# Shaping an antibody against a Hirschia DUF1203 protein

The binder covers a patch of strands and neighbouring loops on a DUF1203 domain-containing protein from Hirschia. This surface mixes polar and hydrophobic side chains with accessible backbone. The binder is an antibody Fv, made of a VH and a VL chain.

Target sequence: MSFQFHALSPEPFKHLFSLSDEDLMAHKAVRRKATSYPGAPCRVSLEDAVQGEEVILVQHAHLPVNSPYASSHAIYVRQGVEQAKPDIGEVPQLMRGRLMSVRAFSVNHMMVNADVVVGTELEKSIAQMFSIPQVDYLHMHYAKPGCFAASVTRV

Starting design: VH: EVKLVESGGGLVKPGGSLKLSCAASGFTFSIYSMSWIRQTPEKRLEWVATIAAYLGRTYYPDSVKGRFTISKDNARNTLYLQMSSLRSGDTALYYCTRLGYPPSNSLVWGQGTTVTVSS VL: DVLMTQTPLSLPVSLGDQASISCRSSQSLVDHFDNIYLEWYLQKPGQSPKLLIYKVSNRASGVPDRFSGSGSGTDFTLKISRVEAEDLGVYYCFQSVSLSFTFGSGTKLEIK

Predicted starting complex, target first:
């Protein structure tokens, strides 16, 4: 079985970068500088912001569905970056150095399996999750802070 | 009250096309996955298509894959089934259904619309 | 695909009799969090199917307690302790443990 990672589109976030700090608060967002590299993983480019780069931290509804698992979390987005397009079978490099929470969901959005793995084991974990017939998609979270990283589909 | 109302059924020749519609009300349409299920003249229930609310992924059995397309219009609260290359074996009563989650992982059914494929 | 084998296909009864319908799946209907994806539907003449039992044994709202579901793993049973005229129709078992949803072939409950 093969898989594909999906980054977020930049379009919902583009307007945030032109807002004042006060207007950002109304959007549940805040402007920050990346203080280290790696340290601020962008969900649009699937790359860490460079040290000193200005980023937006914003609440994002990453699972806006009818489910007890409906959820939002804070995510980092970089200004002016293009949406990453990982190839089939490609795990984004920034995840390989992190502890990842792998969450498997059915077509009716119930979590049917989950695991925590080191990012270098993601290919194996993804293959195991997609061997379960009910699994429709996976969500990857950065395990330590708990925030949404990307979605993964079977191909 | 949840309501699902199908339309667009009718008589069609083999090889023809039809588009079914399902008007939904009484719930937040955009956040639910939806399916089409058909009942054959022999009273067998067969799953036909599913569209997921998240990412819009679609699923079909081999018997209709490549011929049928499910879609959702969230702005109009309408589910569609585009059928092409119809065969006599596609003759059935077509139900629109809403997918739930446990403990309500139960299908909610419309009244159905009849498709008859004959020459 | 998960094959659902339902028996009998026809079940003639007298009113007041006990009725029993079997459903066997080709694989387990339990997920990794112990959720069980087996439901029973009743289709009365001229109506759409309606949920009778969910999660093997839980009666849907308004379903009389003469209906009971049981089973585990791959073998499931629906029982009606005392058949009434309103119970007549076609009974279907249903699984959603895979993305390819499947139904049993149906059991027609009818008067002798």
């Amino acid at each position: 079985m093969s898989f594909q990672f999906h980054a977020l589109s930049p379009e919902p976030f583009k307007h945030l970068f032109s807002l004042s700090d006060e207007d950002l608060m109304a959007h549940k967002a805040v402007r920050r500088k990346a203080t280290s590299y790696p340290g601020a993983p962008c969900r649009v480019s699937l790359e860490d912001a460079v040290q000193g780069e200005e980023v937006i931290l914003v609440q994002h509804a990453h699972l806006p569905v009818n489910s007890p698992y409906a959820s939002s979390h804070a995510i980092y987005v970089r200004q002016g970056v293009e949406q990453a397009k990982p190839d089939i079978g490609e795990v984004p490099q920034l995840m390989r150095g992190r502890l990842m929470s792998v969450r498997a969901f059915s077509v009716n959005h119930m979590m049917v399996n989950a695991d925590v793995v080191v990012g270098t084991e993601l290919e194996k974990s993804i293959a195991q999750m997609f061997s379960i017939p009910q699994v429709d998609y996976l969500h990857m979270h950065y395990a330590k802070p708990g925030c949404f990283a990307a979605s993964v589909t079977r191909v | 009250e949840v309501k699902l109302v199908e339309s667009g059924g009718g008589l069609v020749k083999p090889g023809g096309s039809l588009k079914l519609s399902c008007a939904a009300s009484g719930f937040t349409f955009s956040i639910y996955s939806m399916s089409w299920i058909r009942q054959t003249p022999e009273k067998r229930l067969e799953w036909v298509a599913t569209i997921a609310a998240y990412l819009g992924r679609t699923y079909y059995p081999d018997s209709v894959k490549g011929r049928f397309t499910i879609s959702k219009d969230n702005a109009r609260n309408t589910l569609y089934l585009q059928m092409s290359s119809l065969r006599s074996g596609d003759t059935a009563l077509y139900y629109c259904t809403r997918l739930g989650y446990p403990p309500s992982n139960s299908l909610v059914w419309g009244q159905g619309t009849t498709v008859t494929v004959s020459s | 695909d998960v094959l659902m084998t339902q028996t009998p296909l026809s079940l003639p009864v007298s009113l007041g009799d006990q009725a029993s319908i079997s459903c066997r799946s080709s694989q387990s209907l339990v997920d990794h969090f112990d959720n069980i994806y087996l439901e029973w539907y009743l289709q009365k003449p001229g109506q759409s199917p309606k949920l009778l039992i969910y999660k093997v044994s839980n009666r849907a709202s308004g379903v009389p307690d003469r209906f009971s579901g049981s089973g585990s793993g791959t073998d499931f049973t629906l029982k009606i302790s005392r058949v009434e005229a309103e119970d007549l129709g076609v009974y279907y078992c249903f699984q959603s443990v895979s993305l390819s949803f499947t139904f049993g072939s149906g059991t027609k409950l009818e008067i002798k």

All structures and effects here are computed by a predictive model, and none has been confirmed by experiment.

Numbering is sequential along each chain. Binder residues are marked VH or VL, and unmarked residues belong to the target. Each step applies one or more swaps to the current lead, initially the starting design, and is judged against it. Only an improvement is carried forward.

## Step 1

What do VH S33D/Y54H and VL V97L do? VH Ser33 hydrogen-bonds to His109 and the Val107 backbone. VH Tyr54 lies against Leu63, Pro64, Val65 and Tyr137, bonding to His139 and the His62 backbone. VL Val97 grazes Pro133 and Gln134.

Prediction: Binding is improved, and this becomes the current lead. VH Asp33 bonds to and rests against His109, plausibly a good partner for a carboxylate. VH His54 keeps the tyrosine's contacts except that with His62, while VL Leu97 brushes Val107 and Gln134. No swap can be credited individually.

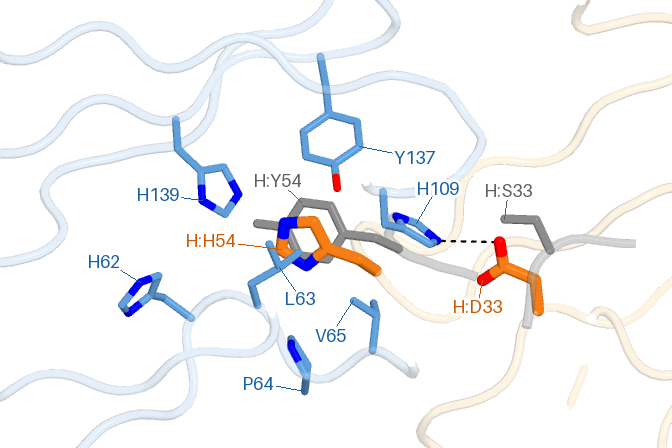
VH Y54H and S33D near His109, Tyr137 and His139, with old side chains gray, new ones orange and target residues blue. Dashes in these pictures mark polar contacts in a single prediction; the text counts only contacts that most of the models share.

## Step 2

How does VL S98L fare? VL Ser98, in CDR-L3, has no stable contact with the target.

Prediction: The design is more likely to bind, by the model, so the swap is kept. VL Leu98 lies against Gln134, the VL Val30 backbone bonds to that same residue, and VL Phe101 meets Val107. The larger, nonpolar side chain probably helps seat VL against this loop.

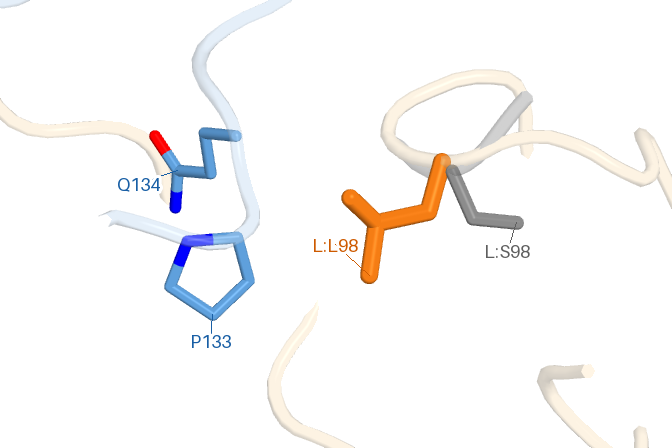
VL S98L beside Pro133 and Gln134.

## Step 3

What follows from VH A52S and VL H32N? VH Ala52 just reaches His109, and VL His32 rests on Val112.

Prediction: The predicted effect is positive, and both swaps join the lead. VL Asn32 stays against Val112 and adds a hydrogen bond to its backbone, while VH Ser52 remains at the fringe of His109. An amide suits an exposed strand backbone, a possible explanation, although the swaps are not separated.

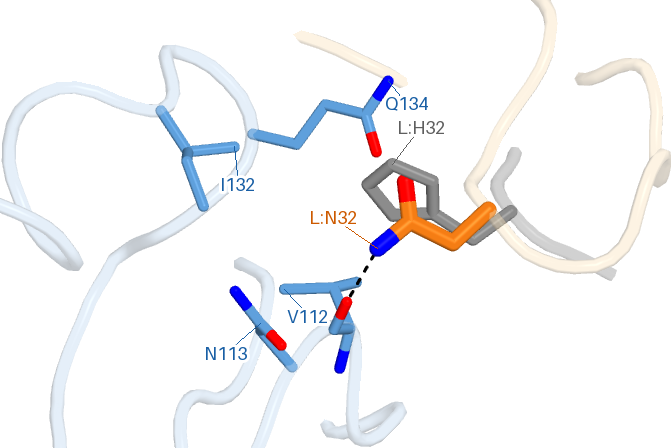
VL H32N with Val112, Asn113, Ile132 and Gln134.

## Step 4

What happens with VH Y32L and VL L97F? VH Tyr32 sits against Asn66, and VL Leu97 against Gln134.

Prediction: Predicted binding is reduced, so the lead stands. Both replacements keep their partners, but the VL Val30 backbone loses its bond to Gln134. The phenyl ring may shift the nearby loop, or Asn66 may be better served by tyrosine.

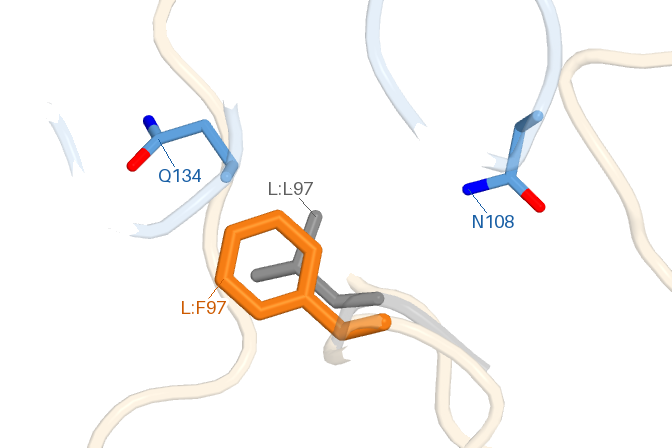
VL L97F near Asn108 and Gln134.

## Step 5

How does the model judge VL N32Y/Y37F/L98S? VL Asn32 bonds to the Val112 backbone, VL Tyr37 contacts Asn108, and VL Leu98 covers Pro133 and Gln134.

Prediction: This variant is less likely to bind and is set aside. VL Tyr32 touches Val112 without the bond, VL Phe37 hardly reaches Asn108, and VL Ser98 loses contact. Backbone bonds from VL to Gln134 and Asn108 also disappear. The return to serine reverses step 2 and probably accounts for part of the decline.

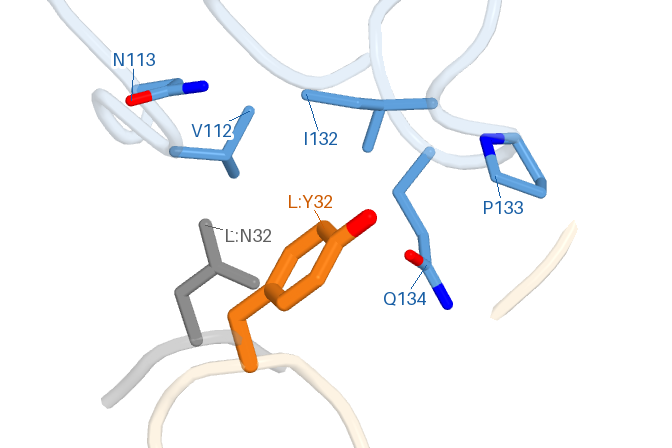
VL N32Y with Val112, Asn113 and Gln134.

## Step 6

What comes of VH H54Y/G100T and VL L98T? VH His54 contacts Tyr137 and bonds to His139, VH Gly100 grazes Asn66, and VL Leu98 lies on Pro133 and Gln134.

Prediction: The predicted effect is strongly negative, and the lead is retained. VH Tyr54 keeps the His139 bond and also reaches Leu63 and Pro64, but neither threonine holds a contact. VL Asn32 loses its bond to Val112. Removing the leucine may loosen VL, and a branched residue replacing glycine may strain CDR-H3.

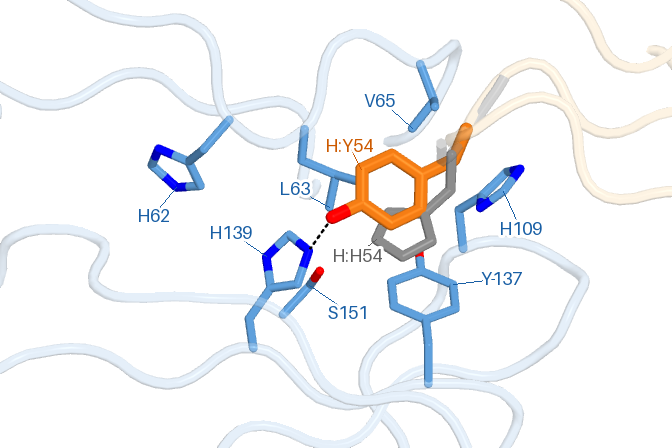
VH H54Y among Leu63, Tyr137 and His139.

## Step 7

What does VL F33N/L99F/S100P bring? VL Phe33 skims Tyr69 and Met111, VL Leu99 rests on Val107, and VL Ser100 has no lasting contact.

Prediction: By the model, binding is more likely, making this the current lead. VL Asn33 bonds to the Met111 backbone, and VL Phe99 keeps a hydrophobic contact with Val107. The VL Asn32 backbone gains a bond to Gln134, though VL Leu98 eases away from it. VL Pro100 stays off the target and might stiffen its loop. Any of the three could contribute.

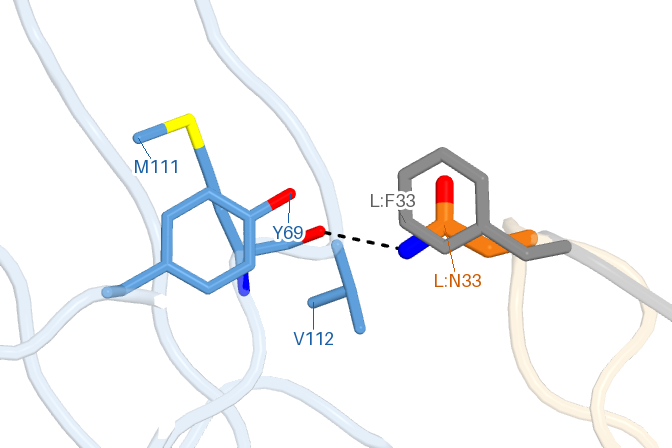
VL F33N near Tyr69, Met111 and Val112.

## Step 8

Where do VH Y59I and VL F99Y take the design? VH Tyr59 lies against Asp136 and hydrogen-bonds to it, while VL Phe99 contacts Val107.

Prediction: Predicted binding is reduced, and neither swap is kept. VH Ile59 loses touch with the target, whereas VL Tyr99 stays on Val107. VH Arg57 leaves Thr153 and forms a salt bridge with Asp136, which apparently does not compensate. Losing the tyrosine hydroxyl beside this carboxylate is a likely cost.

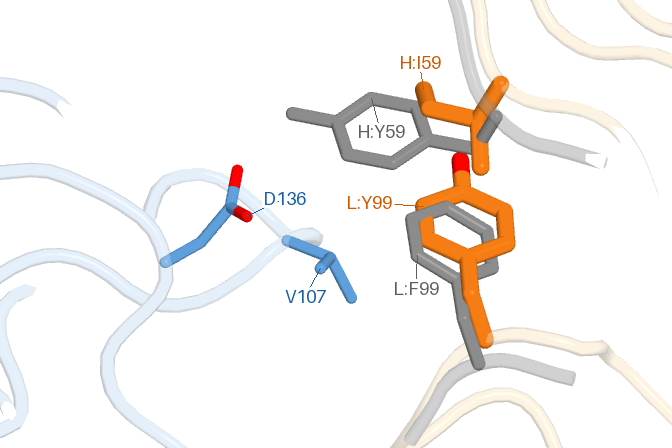
VL F99Y and VH Y59I with Val107 and Asp136.

## Step 9

What is the effect of VH S52L and VL N33Y/S96Y? VH Ser52 brushes His109, VL Asn33 bonds to the Met111 backbone, and the VL Ser96 backbone bonds to Asn108.

Prediction: The design is far less likely to bind, so the lead stays. VH Leu52 presses on His109, VL Tyr33 trades the Met111 bond for contact with Val112, and VL Tyr96 keeps its backbone bond. VH Asn105 loses its bond to Asn108, and VH Ala53 leaves Val65. Three larger side chains may crowd the interface.

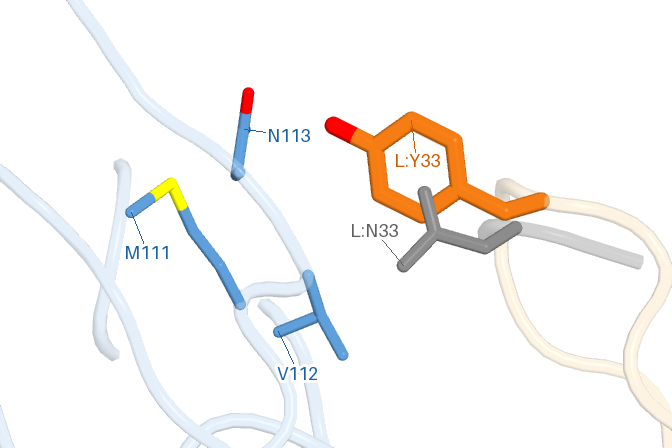
VL N33Y beside Met111, Val112 and Asn113.

## Step 10

How do VH L55T/Y101L and VL D31L perform? VH Leu55 contacts His6, VH Tyr101 spans Asn66, Ser67 and Pro68, and VL Asp31 grazes Val112 and Gln134.

Prediction: Predicted binding is sharply reduced, and the variant is dropped. VH Thr55 shifts to Tyr137, and VH Leu101 retains only Asn66. VL Leu31 gains Ser106, Met110 and Gln134, but the bond from VL Val30 to Gln134 goes. The new contacts may not make up for the tyrosine's coverage of the target loop.

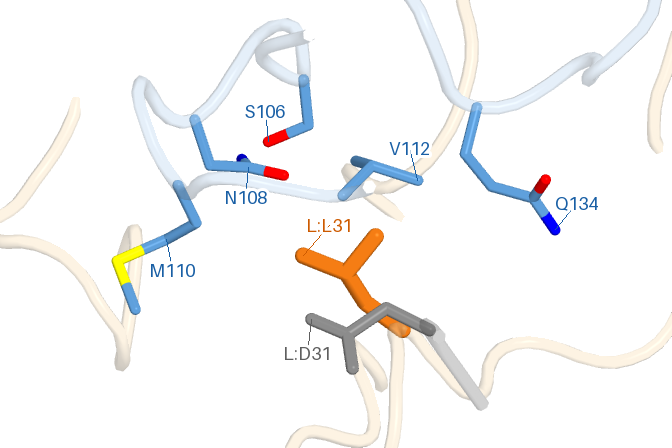
VL D31L among Ser106, Met110 and Gln134.

## Step 11

What about VH Y59H/Y101I and VL Y37W? VH Tyr59 bonds to Asp136, VH Tyr101 covers Asn66 through Pro68, and VL Tyr37 rests on Asn108.

Prediction: The predicted effect is negative, leaving the lead in place. VH His59 scarcely reaches Asp136, VH Ile101 touches only Asn66, and VL Trp37 stays on Asn108. The VH Arg57 salt bridge to Asp136 returns, again without a net gain. Both VH replacements seem too short to do a tyrosine's job.

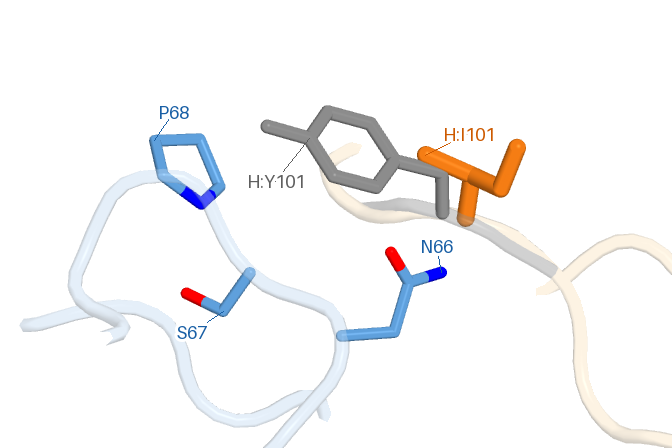
VH Y101I beside Asn66, Ser67 and Pro68.

## Step 12

What results from VH S30T/Y101H and VL D31N? VH Ser30 brushes Pro64, VH Tyr101 lies along Asn66 through Pro68, and VL Asp31 skims Val112 and Gln134.

Prediction: Binding becomes less likely, by the model, and the swaps are discarded. VH Thr30 and VL Asn31 remain peripheral, while VH His101 keeps only Asn66. The lost reach to Ser67 and Pro68 is the likeliest cause, suggesting that a smaller ring is not enough.

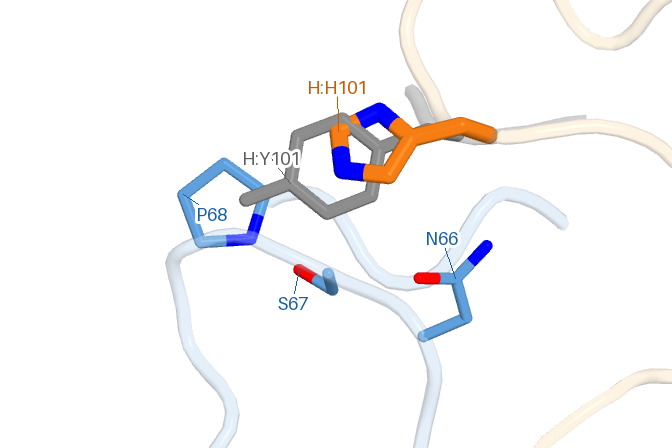
VH Y101H with Asn66, Ser67 and Pro68.

## Step 13

How does VL V30Y/N33I compare? VL Val30 bonds to Gln134 through its own backbone, and VL Asn33 bonds to the backbone of Met111.

Prediction: Predicted binding is essentially unchanged, so the lead carries on. VL Tyr30 preserves the backbone bond, which needs no particular side chain. VL Ile33 gives up Met111 but nestles against Met110 and Val112, and VL Leu98 regains Gln134. Hydrophobic contact may offset the lost hydrogen bond.

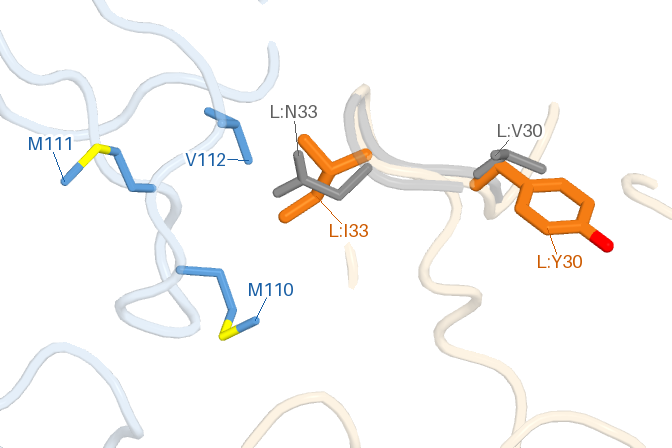
VL N33I and V30Y with Met110, Met111 and Val112.

## Step 14

What does VH S52T do? VH Ser52 makes only glancing contact with His109.

Prediction: The predicted effect is negative, and serine stays. VH Thr52 has no stable contact, and its neighbours rearrange: VH Ala53 leaves Val65, VH Leu55 moves from His6 to Ser151, and VH Tyr59 no longer lies against Asp136. The extra methyl group probably disturbs how CDR-H2 sits.

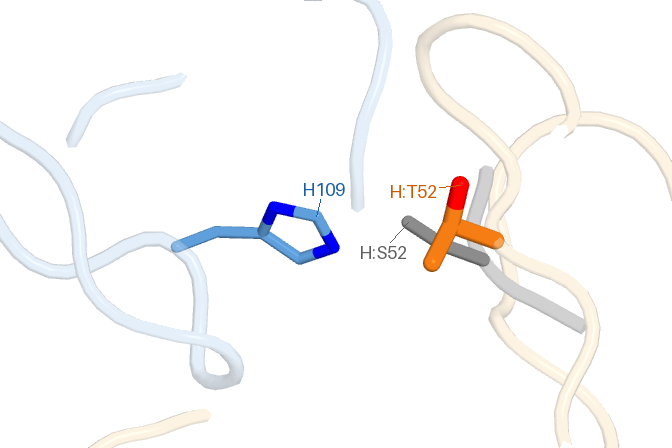
VH S52T beside His109.

## Step 15

How does VH L55F/R57W/Y101M turn out? VH Leu55 touches His6, VH Arg57 touches Thr153, and VH Tyr101 covers Asn66 through Pro68.

Prediction: This design is much less likely to bind and is not kept. The model cannot place it reliably on the target, so contacts offer no explanation. Bulky rings in CDR-H2, the lost positive charge and the missing tyrosine are all possible causes.

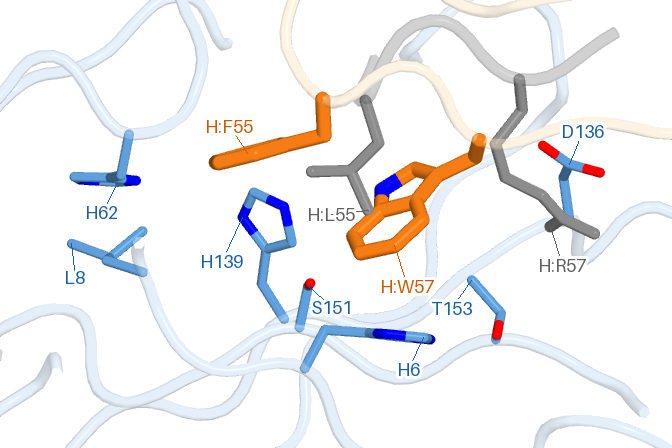
VH R57W and L55F near His6, Asp136 and Thr153.

## Step 16

What happens under VH D33F/A53L/H54F? VH Asp33 bonds to His109, VH Ala53 rests on Val65, and VH His54 contacts Tyr137 and bonds to His139.

Prediction: Predicted binding is greatly reduced, and the lead holds. No dependable arrangement of the complex emerges. Phenylalanine cannot supply the side-chain hydrogen bond to either target histidine, and the added bulk may not fit, but these reasons are only inferred.

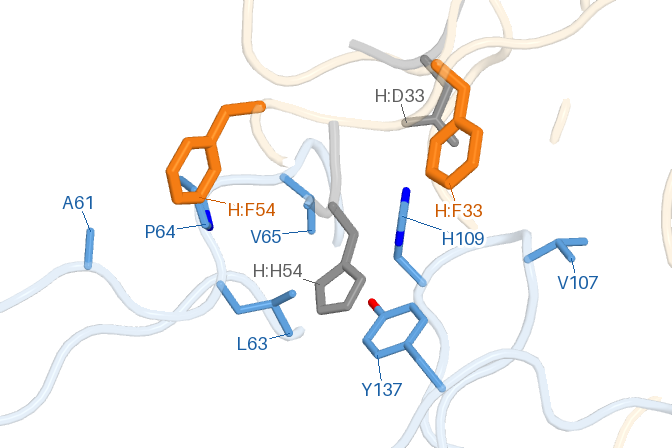
VH H54F and D33F near Val65, His109 and Tyr137, with the variant laid onto the earlier design's pose.

## Step 17

What do VH H54Y/P102I and VL L98T change? VH His54 engages Tyr137 and His139, VH Pro102 contacts Ser67, Asn108 and Met110, and VL Leu98 lightly touches Pro133 and Gln134.

Prediction: By the model, the variant is less likely to bind, so it is left behind. VH Tyr54 keeps the His139 bond and adds Leu63, but VH Ile102 and VL Thr98 have no stable contacts. Proline may hold CDR-H3 against both target loops. The other two swaps also appear in step 6 and could share the cost.

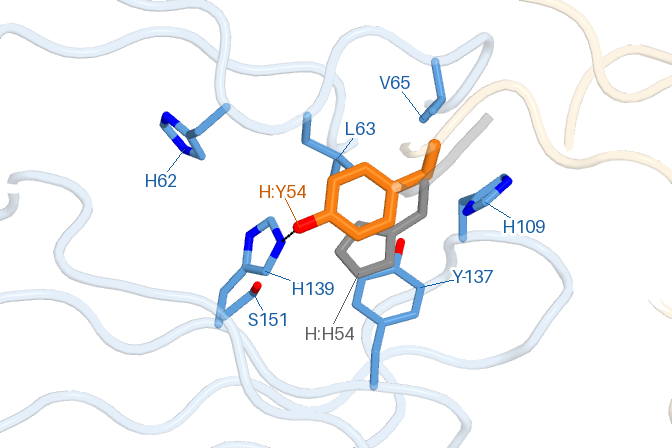
VH H54Y with Leu63, Tyr137 and His139.

## The resulting design

The best design is the lead from step 7, carrying VH S33D/A52S/Y54H and VL H32N/F33N/V97L/S98L/L99F/S100P. The model places it confidently and finds it far more likely to bind than the starting design.

Final design: VH: EVKLVESGGGLVKPGGSLKLSCAASGFTFSIYDMSWIRQTPEKRLEWVATISAHLGRTYYPDSVKGRFTISKDNARNTLYLQMSSLRSGDTALYYCTRLGYPPSNSLVWGQGTTVTVSS VL: DVLMTQTPLSLPVSLGDQASISCRSSQSLVDNNDNIYLEWYLQKPGQSPKLLIYKVSNRASGVPDRFSGSGSGTDFTLKISRVEAEDLGVYYCFQSLLFPFTFGSGTKLEIK

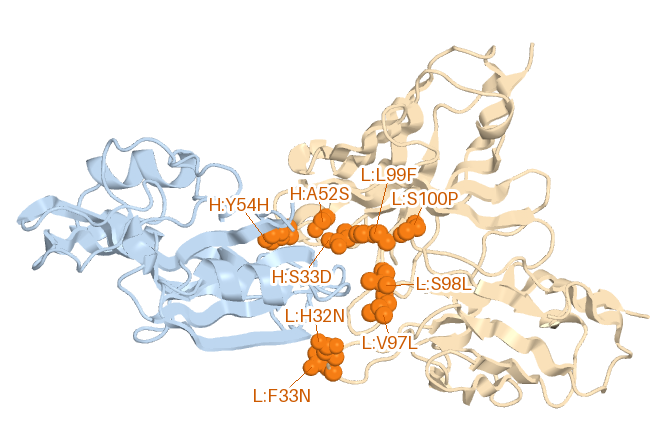
The whole final complex, with the target pale blue, the binder pale orange and side chains that differ from the start as orange spheres.

## What this target wants

On VH, the predictions favor hydrogen-bonding side chains opposite the target's histidines and aspartate: VH Asp33 at His109, VH His54 at His139 and VH Tyr59 at Asp136. They also favor the long ring of VH Tyr101 across Asn66 through Pro68, with VH Pro102 bridging to Asn108 and Met110. VH Ile31 and VH Asn105 add bonds to Asn66 and Asn108.

On VL, they favor a compact amide, VL Asn32, against the Val112 backbone, and hydrophobic VL Phe99 and VL Phe101 on Val107. VL position 33 appears to accept either asparagine or isoleucine. Near Gln134, VL Leu98 is preferred to serine, and backbone bonds from CDR-L1 accompany the gains.

The predictions argue against enlarging VH Ser52, shortening VH Tyr59 or VH Tyr101, placing small polar residues at VL position 98, and introducing several bulky hydrophobic residues around CDR-H2. Only VL S98L and VH S52T are tested alone, so the other preferences are inferred from combined swaps and modelled contacts.